# Substitutions in a minibinder against a bacterial SnoaL-like domain-containing protein

The target was a bacterial SnoaL-like domain-containing protein.

Target sequence: MNSEIELPVQKQLEAYNARDIDAFMAWWADDCQYYAFPATLLAGNAAEIRVRHIERFKEPDLYGELLTRVIVGNVVIDHETVTRNFPEGKGEVDVACIYEVENGRIAKAWFKIGEPRIVSQKS

Starting binder sequence: NEEDEEEAELILEMMEVNRKATKDFKKEARESGAYSKEEAKEIMAELIKGWALLSALADKYIPTR

Predicted complex (target, then binder):
């Protein structure tokens, strides 16, 4: 880890994978804008982001595997394969995670998900 | 599909209404003195509960990470 820009992104991913909500929230700006790519605002502050992730962190198989990271200025772009517990069962989905970092925290984020793949149908 | 898009738009509108109501209430409670601390806490709890329900619905129709 050699960049103050990627540090909050790496730390929030580690917390996400530990499903540790308090550690996770340390890396998001109070007024962070959280989007579904390209422009759909889903959360407009840290409290709203926390509420979303309290629910997401209940998924027992939740895990984001980082495949590639690109850093351009204050923007970090992560390609992850994320394991999810979908209603149909356990699955995987590729995600483009785009983060704008300011003052050591994520100030804006955009997520574009690909097609889910169910790997274990729910019995 | 068109039904999912219609539901997503409605949910986003309701989320914006809830966000505005929360901001307006915080300002009113801070400035007016019309609410006891316990009344304000109770109203905020209901607004947060509303947000949580709307966010869970949005996750169903507008998936992210």
């Amino acid at each position: 880890m050699n960049s103050e820009i990627e540090l909050p992104v790496q730390k929030q991913l580690e917390a996400y994978n530990a499903r540790d909500i308090d550690a996770f929230m340390a890396w998001w700006a109070d007024d962070c804008q959280y989007y579904a790519f390209p422009a759909t605002l889903l959360a407009g502050n840290a409290a709203e982001i926390r509420v979303r992730h309290i629910e997401r962190f209940k998924e027992p198989d939740l895990y984001g595997e980082l495949l590639t990271r690109v850093i351009v200025g204050n923007v970090v772009i992560d390609h992850e394969t994320v394991t999810r517990n979908f209603p149909e069962g356990k699955g995987e989905v590729d995600v483009a995670c785009i983060y704008e970092v300011e003052n050591g925290r994520i100030a804006k984020a955009w997520f574009k998900i690909g097609e889910p793949r169910i790997v274990s149908q729910k019995s | 599909n068109e039904e999912d898009e219609e539901e997503a738009e409605l949910i986003l509108e309701m989320m914006e209404v809830n966000r505005k109501a929360t901001k307006d209430f915080k300002k009113e409670a801070r400035e007016s003195g019309a609410y006891s601390k316990e009344e304000a806490k109770e109203i905020m709890a209901e607004l947060i509960k509303g947000w949580a329900l709307l966010s869970a619905l949005a996750d169903k129709y507008i998936p992210t990470r």

All structures and effects on binding described here were predicted computationally, and none was measured in a laboratory.

## R65P

Replacing the binder's terminal arginine with proline put the variant behind the starting design in the prediction. R65 had formed a salt bridge with target E80, hydrogen-bonded to Q12 and Y99, and rested against Y16 and F111. The variant could not be placed reliably, perhaps because nothing made up for those polar interactions.

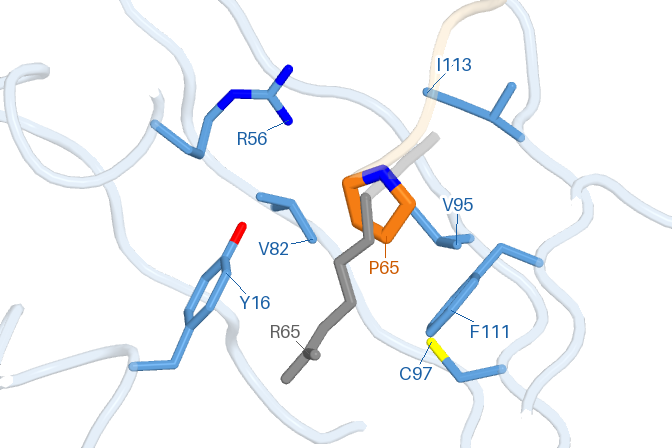
R65P, with the old side chain in gray, the new one in orange and target residues, including Y16, R56 and F111, in blue. Dashes in these pictures mark polar contacts in a single prediction; a bond that most other predictions lack is treated as absent in the text.

## I48T and I62Y

Together, I48T and I62Y came out ahead, giving a new running best. In the binder's terminal loop, Y62 kept isoleucine's contacts with target T40 and L42 and added A36, while T48 in helix 2 grazed target V51. The larger ring may have covered that surface better, although neither substitution was tested alone.

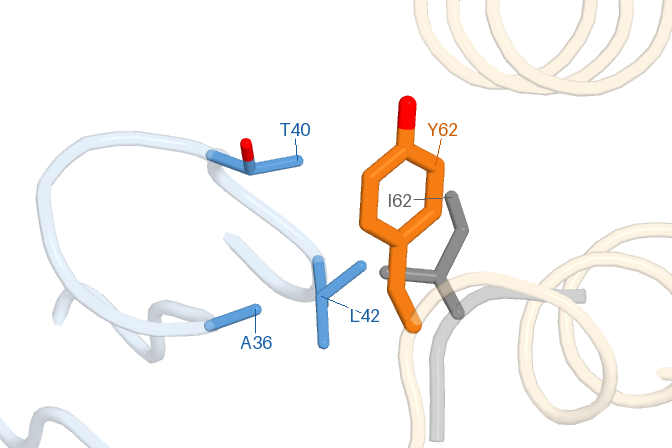
I62Y beside target A36, T40 and L42.

## L12F, Y62M and R65F

The prediction placed L12F, Y62M and R65F far behind the running best. No dependable complex emerged. Phenylalanine could not reproduce R65's salt bridge, but two binder residues adjoining target T40 had also changed, leaving the cause unresolved.

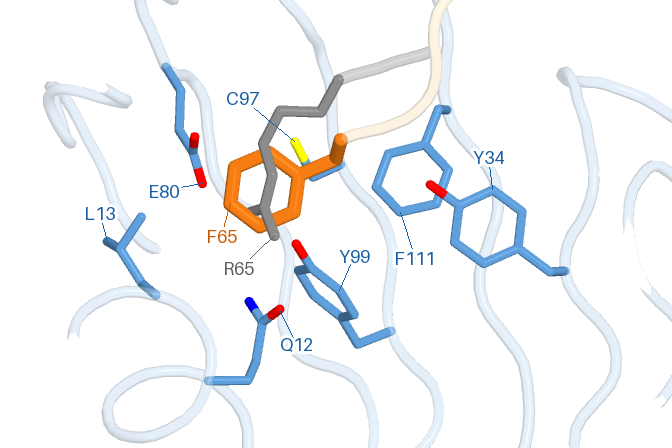
R65F with target residues including Q12, E80, Y99 and F111.

## R19M and Y62G

Pairing R19M with Y62G left the variant far behind, with its position on the target uncertain. Methionine removed the helix 1 charge that had paired with target E48, and glycine removed the ring lying against target A36, T40 and L42. Either loss could have mattered.

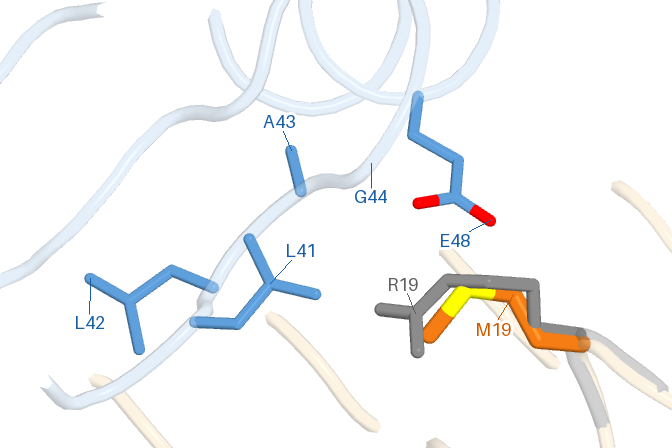
R19M, overlaid on the earlier design's pose, near target L41, G44 and E48.

## L12G and D59P

The variant carrying L12G and D59P came out behind. G12 lost leucine's contact with target T40, and P59 merely touched target R52, where aspartate had formed salt bridges with R52 and R56. Binder R19 also lost its pairing with target E48. Glycine and proline tend to destabilize helices, which may have added to the cost.

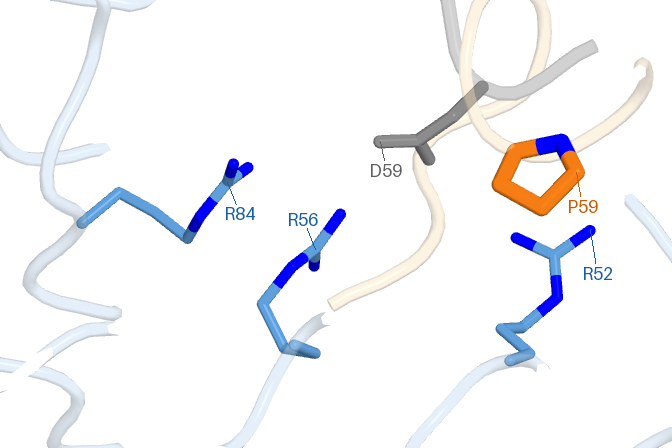
D59P beside target R52, R56 and R84.

## A52L and R65Y

With A52L and R65Y, the design fell far behind in the prediction and had no trustworthy placement. Leucine may have crowded the spot where A52 had brushed target V51, while tyrosine lacked the charge to pair with target E80.

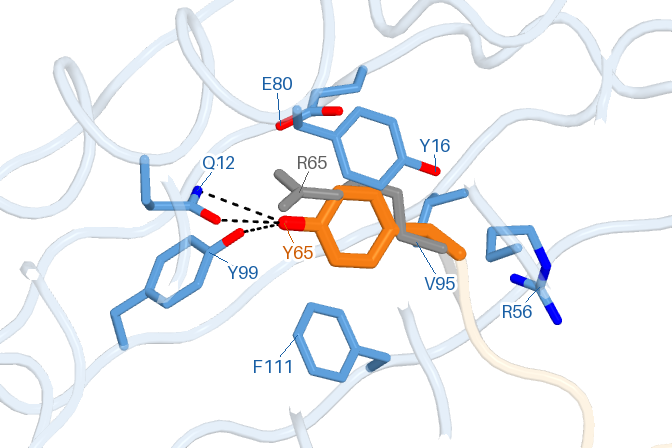
R65Y with target residues including Y16, E80 and Y99.

## W51F

W51F alone came out far ahead and was carried into the running best. In helix 2, tryptophan had contacted target L42, A43, E48 and V51; phenylalanine kept E48 and V51 and reached R52. Binder T64 gained contact with target A36, while binder D59 lost its salt bridge to target R52. The smaller ring may have let the helix sit more comfortably, but the contacts do not explain so large a gain.

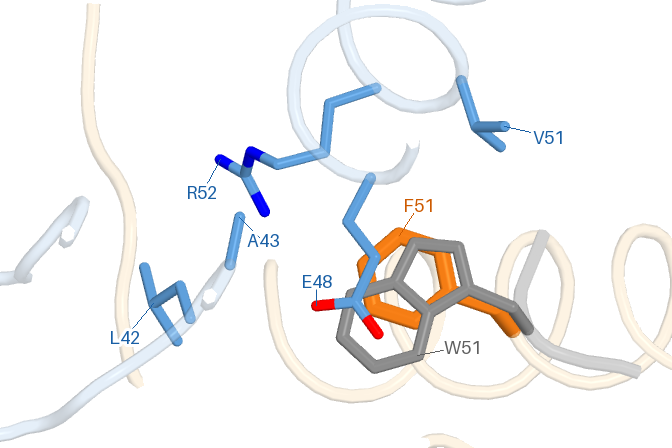
W51F among target L42, A43, E48, V51 and R52.

## M15R and R65E

Combining M15R with R65E put the variant far behind the new running best. Its binding mode was unresolved. M15R introduced a charge where methionine had met hydrophobic target L42, and R65E reversed the charge facing target E80, so both were plausible liabilities.

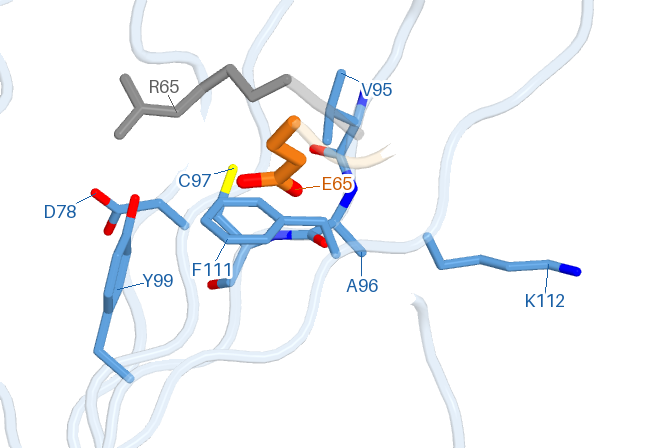
R65E, overlaid on the earlier design's pose, near target D78, Y99 and F111.

## T48I, Y62Q and R65W

T48I, Y62Q and R65W jointly finished far behind, without a credible docked structure. Besides restoring the original residue 48, they removed the ring beside target T40 and L42 and the charge facing target E80. Their effects could not be separated.

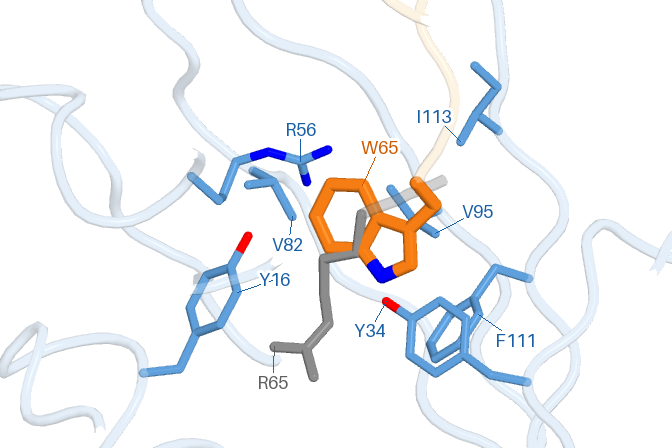
R65W with target residues including Y16, V82 and F111.

## M15R, R19P and R65M

The prediction put M15R, R19P and R65M far behind and settled on no reliable arrangement. The arginines that had paired with target E48 and E80 were gone, as was the methionine against target L42. Proline may also have distorted helix 1.

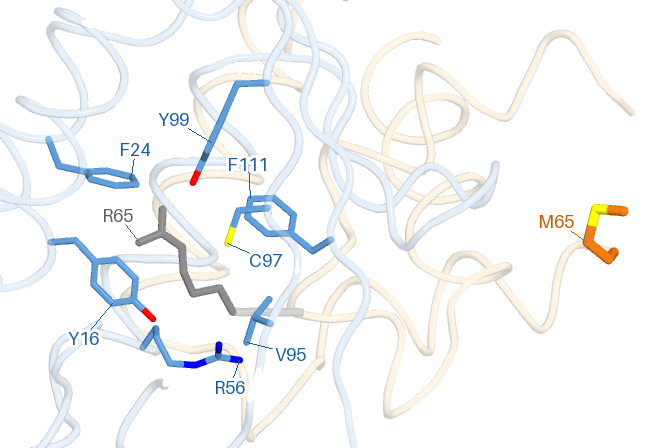
R65M, overlaid on the earlier design's pose, near target Y16, Y99 and F111.

## L12R and R19V

L12R with R19V came out behind. R12 still touched target T40, whereas V19 exchanged the salt bridge to target E48 for contacts with L41 and A43. Losing that charge pair was a plausible cause, though R12 may have contributed.

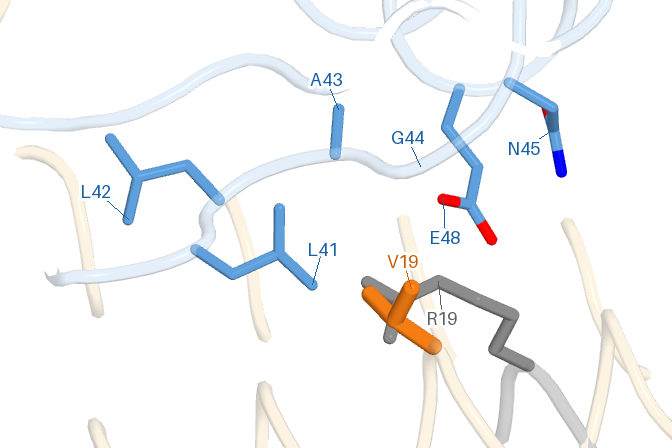
R19V near target L41, A43 and E48.

## A56K

A56K finished about level with the running best and was not kept. Alanine had made no consistent contact, while lysine reached from helix 2 to form a salt bridge with target E55. Such pairs often yield little when water competes for both charges.

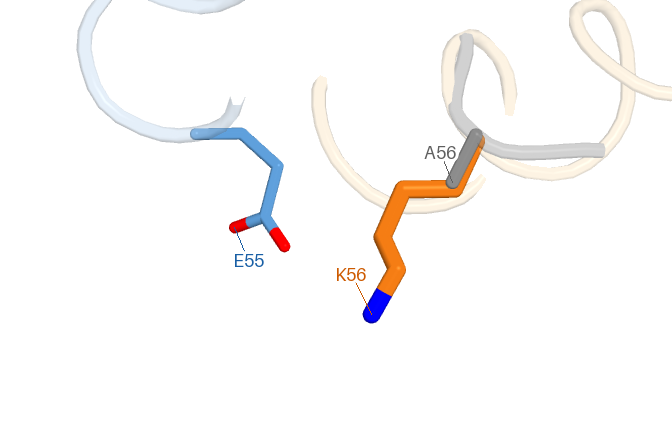
A56K beside target E55.

## F51K, P63V and R65F

The combination of F51K, P63V and R65F landed far behind, and its interface could not be modelled with confidence. It replaced the ring against target V51 with a charged chain, altered the residue beside target I113 and removed the partner of target E80. Any of these could have been responsible.

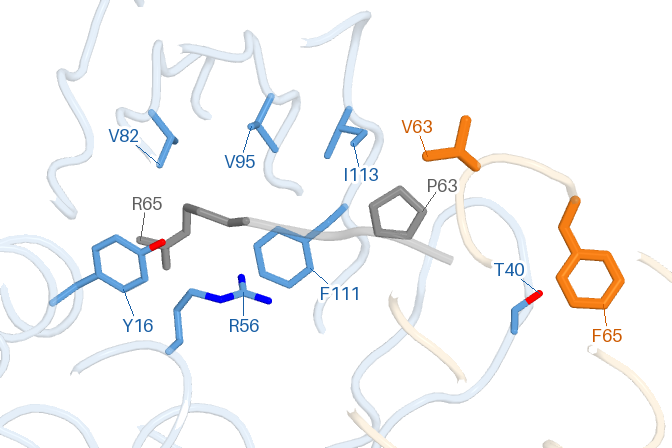
R65F and P63V, overlaid on the earlier design's pose, near target R56, F111 and I113.

## K23E and A56K

Introducing K23E alongside A56K left the prediction essentially unchanged, and neither was retained. E23 only skimmed target N45, and K56 again paired with target E55 without evident benefit.

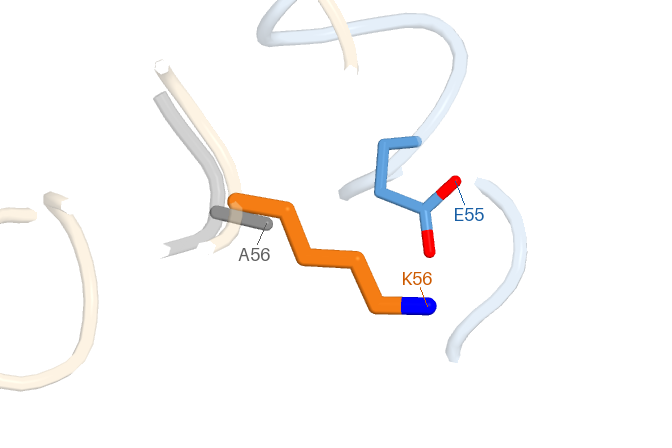
A56K and target E55.

## Y62F and R65P

Y62F with R65P came out roughly even with the running best, which stayed in place. P65 gave up arginine's bonds to target Q12, E80 and Y99, but lay against V82, V95 and F111 and made backbone hydrogen bonds to Y16 and R56. Binder F62 and T64 gained backbone hydrogen bonds to target R52 and R56, respectively. Proline's earlier cost therefore appeared to depend on the surrounding sequence.

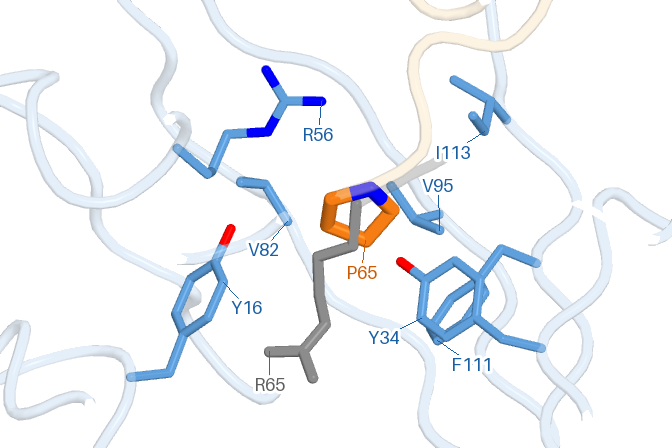
R65P among target residues including Y16, V82, V95 and F111.

## K23E, T64V and R65P

K23E, T64V and R65P moved ahead in the prediction, and the variant became the running best. V64 lost threonine's contact with target Y34, kept A36 and F111, added L42 and I113, and made backbone hydrogen bonds to R52 and R56. P65 sat against target V95 and F111 instead of pairing with E80. Since E23 had no persistent contact, a better nonpolar fit of the loop seemed the likeliest explanation, though no substitution was isolated.

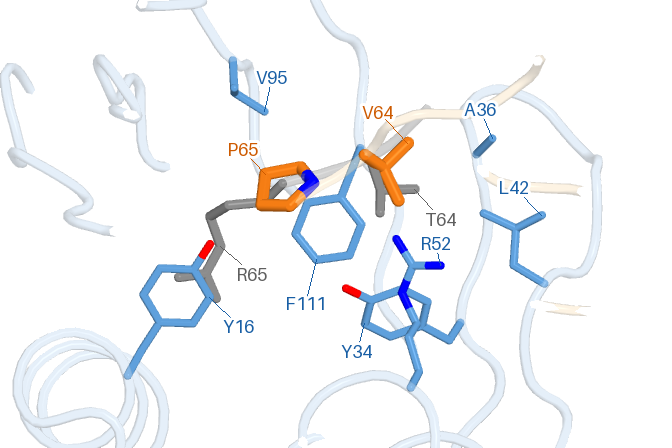
R65P and T64V with target residues including A36, L42, V95 and F111.

## Y62M

On its own, Y62M fell behind the running best. Methionine touched target A36, T40 and L42 just as tyrosine had, so the contacts did not explain the difference. A flat, rigid ring may suit this patch better than a flexible chain.

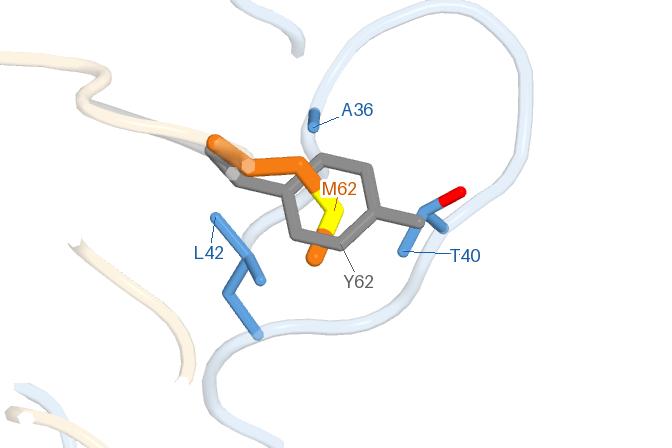
Y62M beside target A36, T40 and L42.

## A52G and P63D

A52G and P63D together came out behind. G52 still brushed target V51, while D63 traded proline's contact with target I113 for salt bridges to R56 and R84. Binder D59 lost its own bridge to target R84, suggesting that the aspartates competed. Both substitutions may also have loosened the backbone.

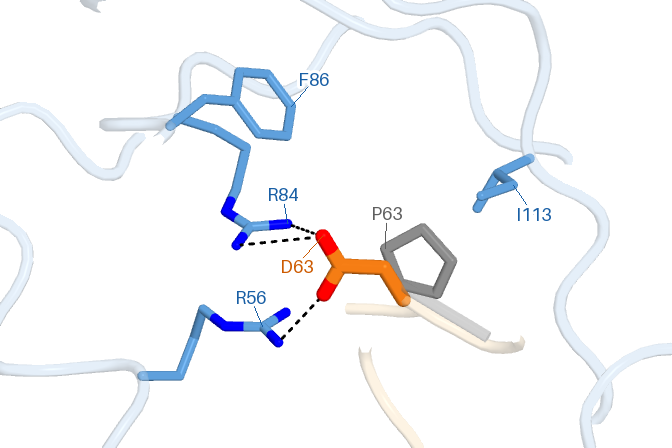
P63D near target R56, R84, F86 and I113.

## The final design and what the target favors

The best design carried K23E, I48T, W51F, I62Y, T64V and R65P. It came out far ahead of the start in the prediction, with a confidently modelled interface.

Final binder sequence: NEEDEEEAELILEMMEVNRKATEDFKKEARESGAYSKEEAKEIMAELTKGFALLSALADKYYPVP

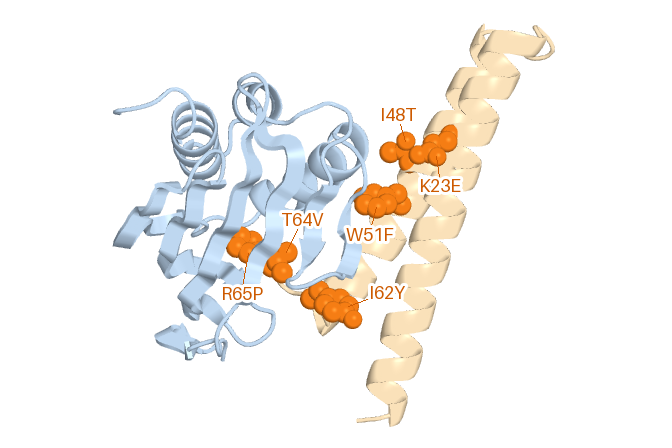
The final complex, with the target in pale blue, the binder in pale orange and side chains that differ from the start as orange spheres.

On the binder's helices, the predictions favored phenylalanine over tryptophan at position 51, against target E48 and V51; this was the clearest single gain. The best design also retained nonpolar L12 and M15 against target T40 and L42, positive R19 opposite target E48, and negative D59 opposite target R56 and R84, although these positions were only varied in combinations.

In the terminal loop, the predictions favored an aromatic ring at 62 over target A36, T40 and L42. Compact, nonpolar P63, V64 and P65 then covered target V95, F111 and I113, with backbone hydrogen bonds to R52 and R56. Arginine also served at 65, and proline was competitive only alongside other changes.

The predictions argued against methionine at 62 and, less directly, against glycine or proline in the helices and aromatic residues, methionine or glutamate at 65. Extra salt bridges brought no predicted advantage, so the results favored refining side-chain fit over adding charges.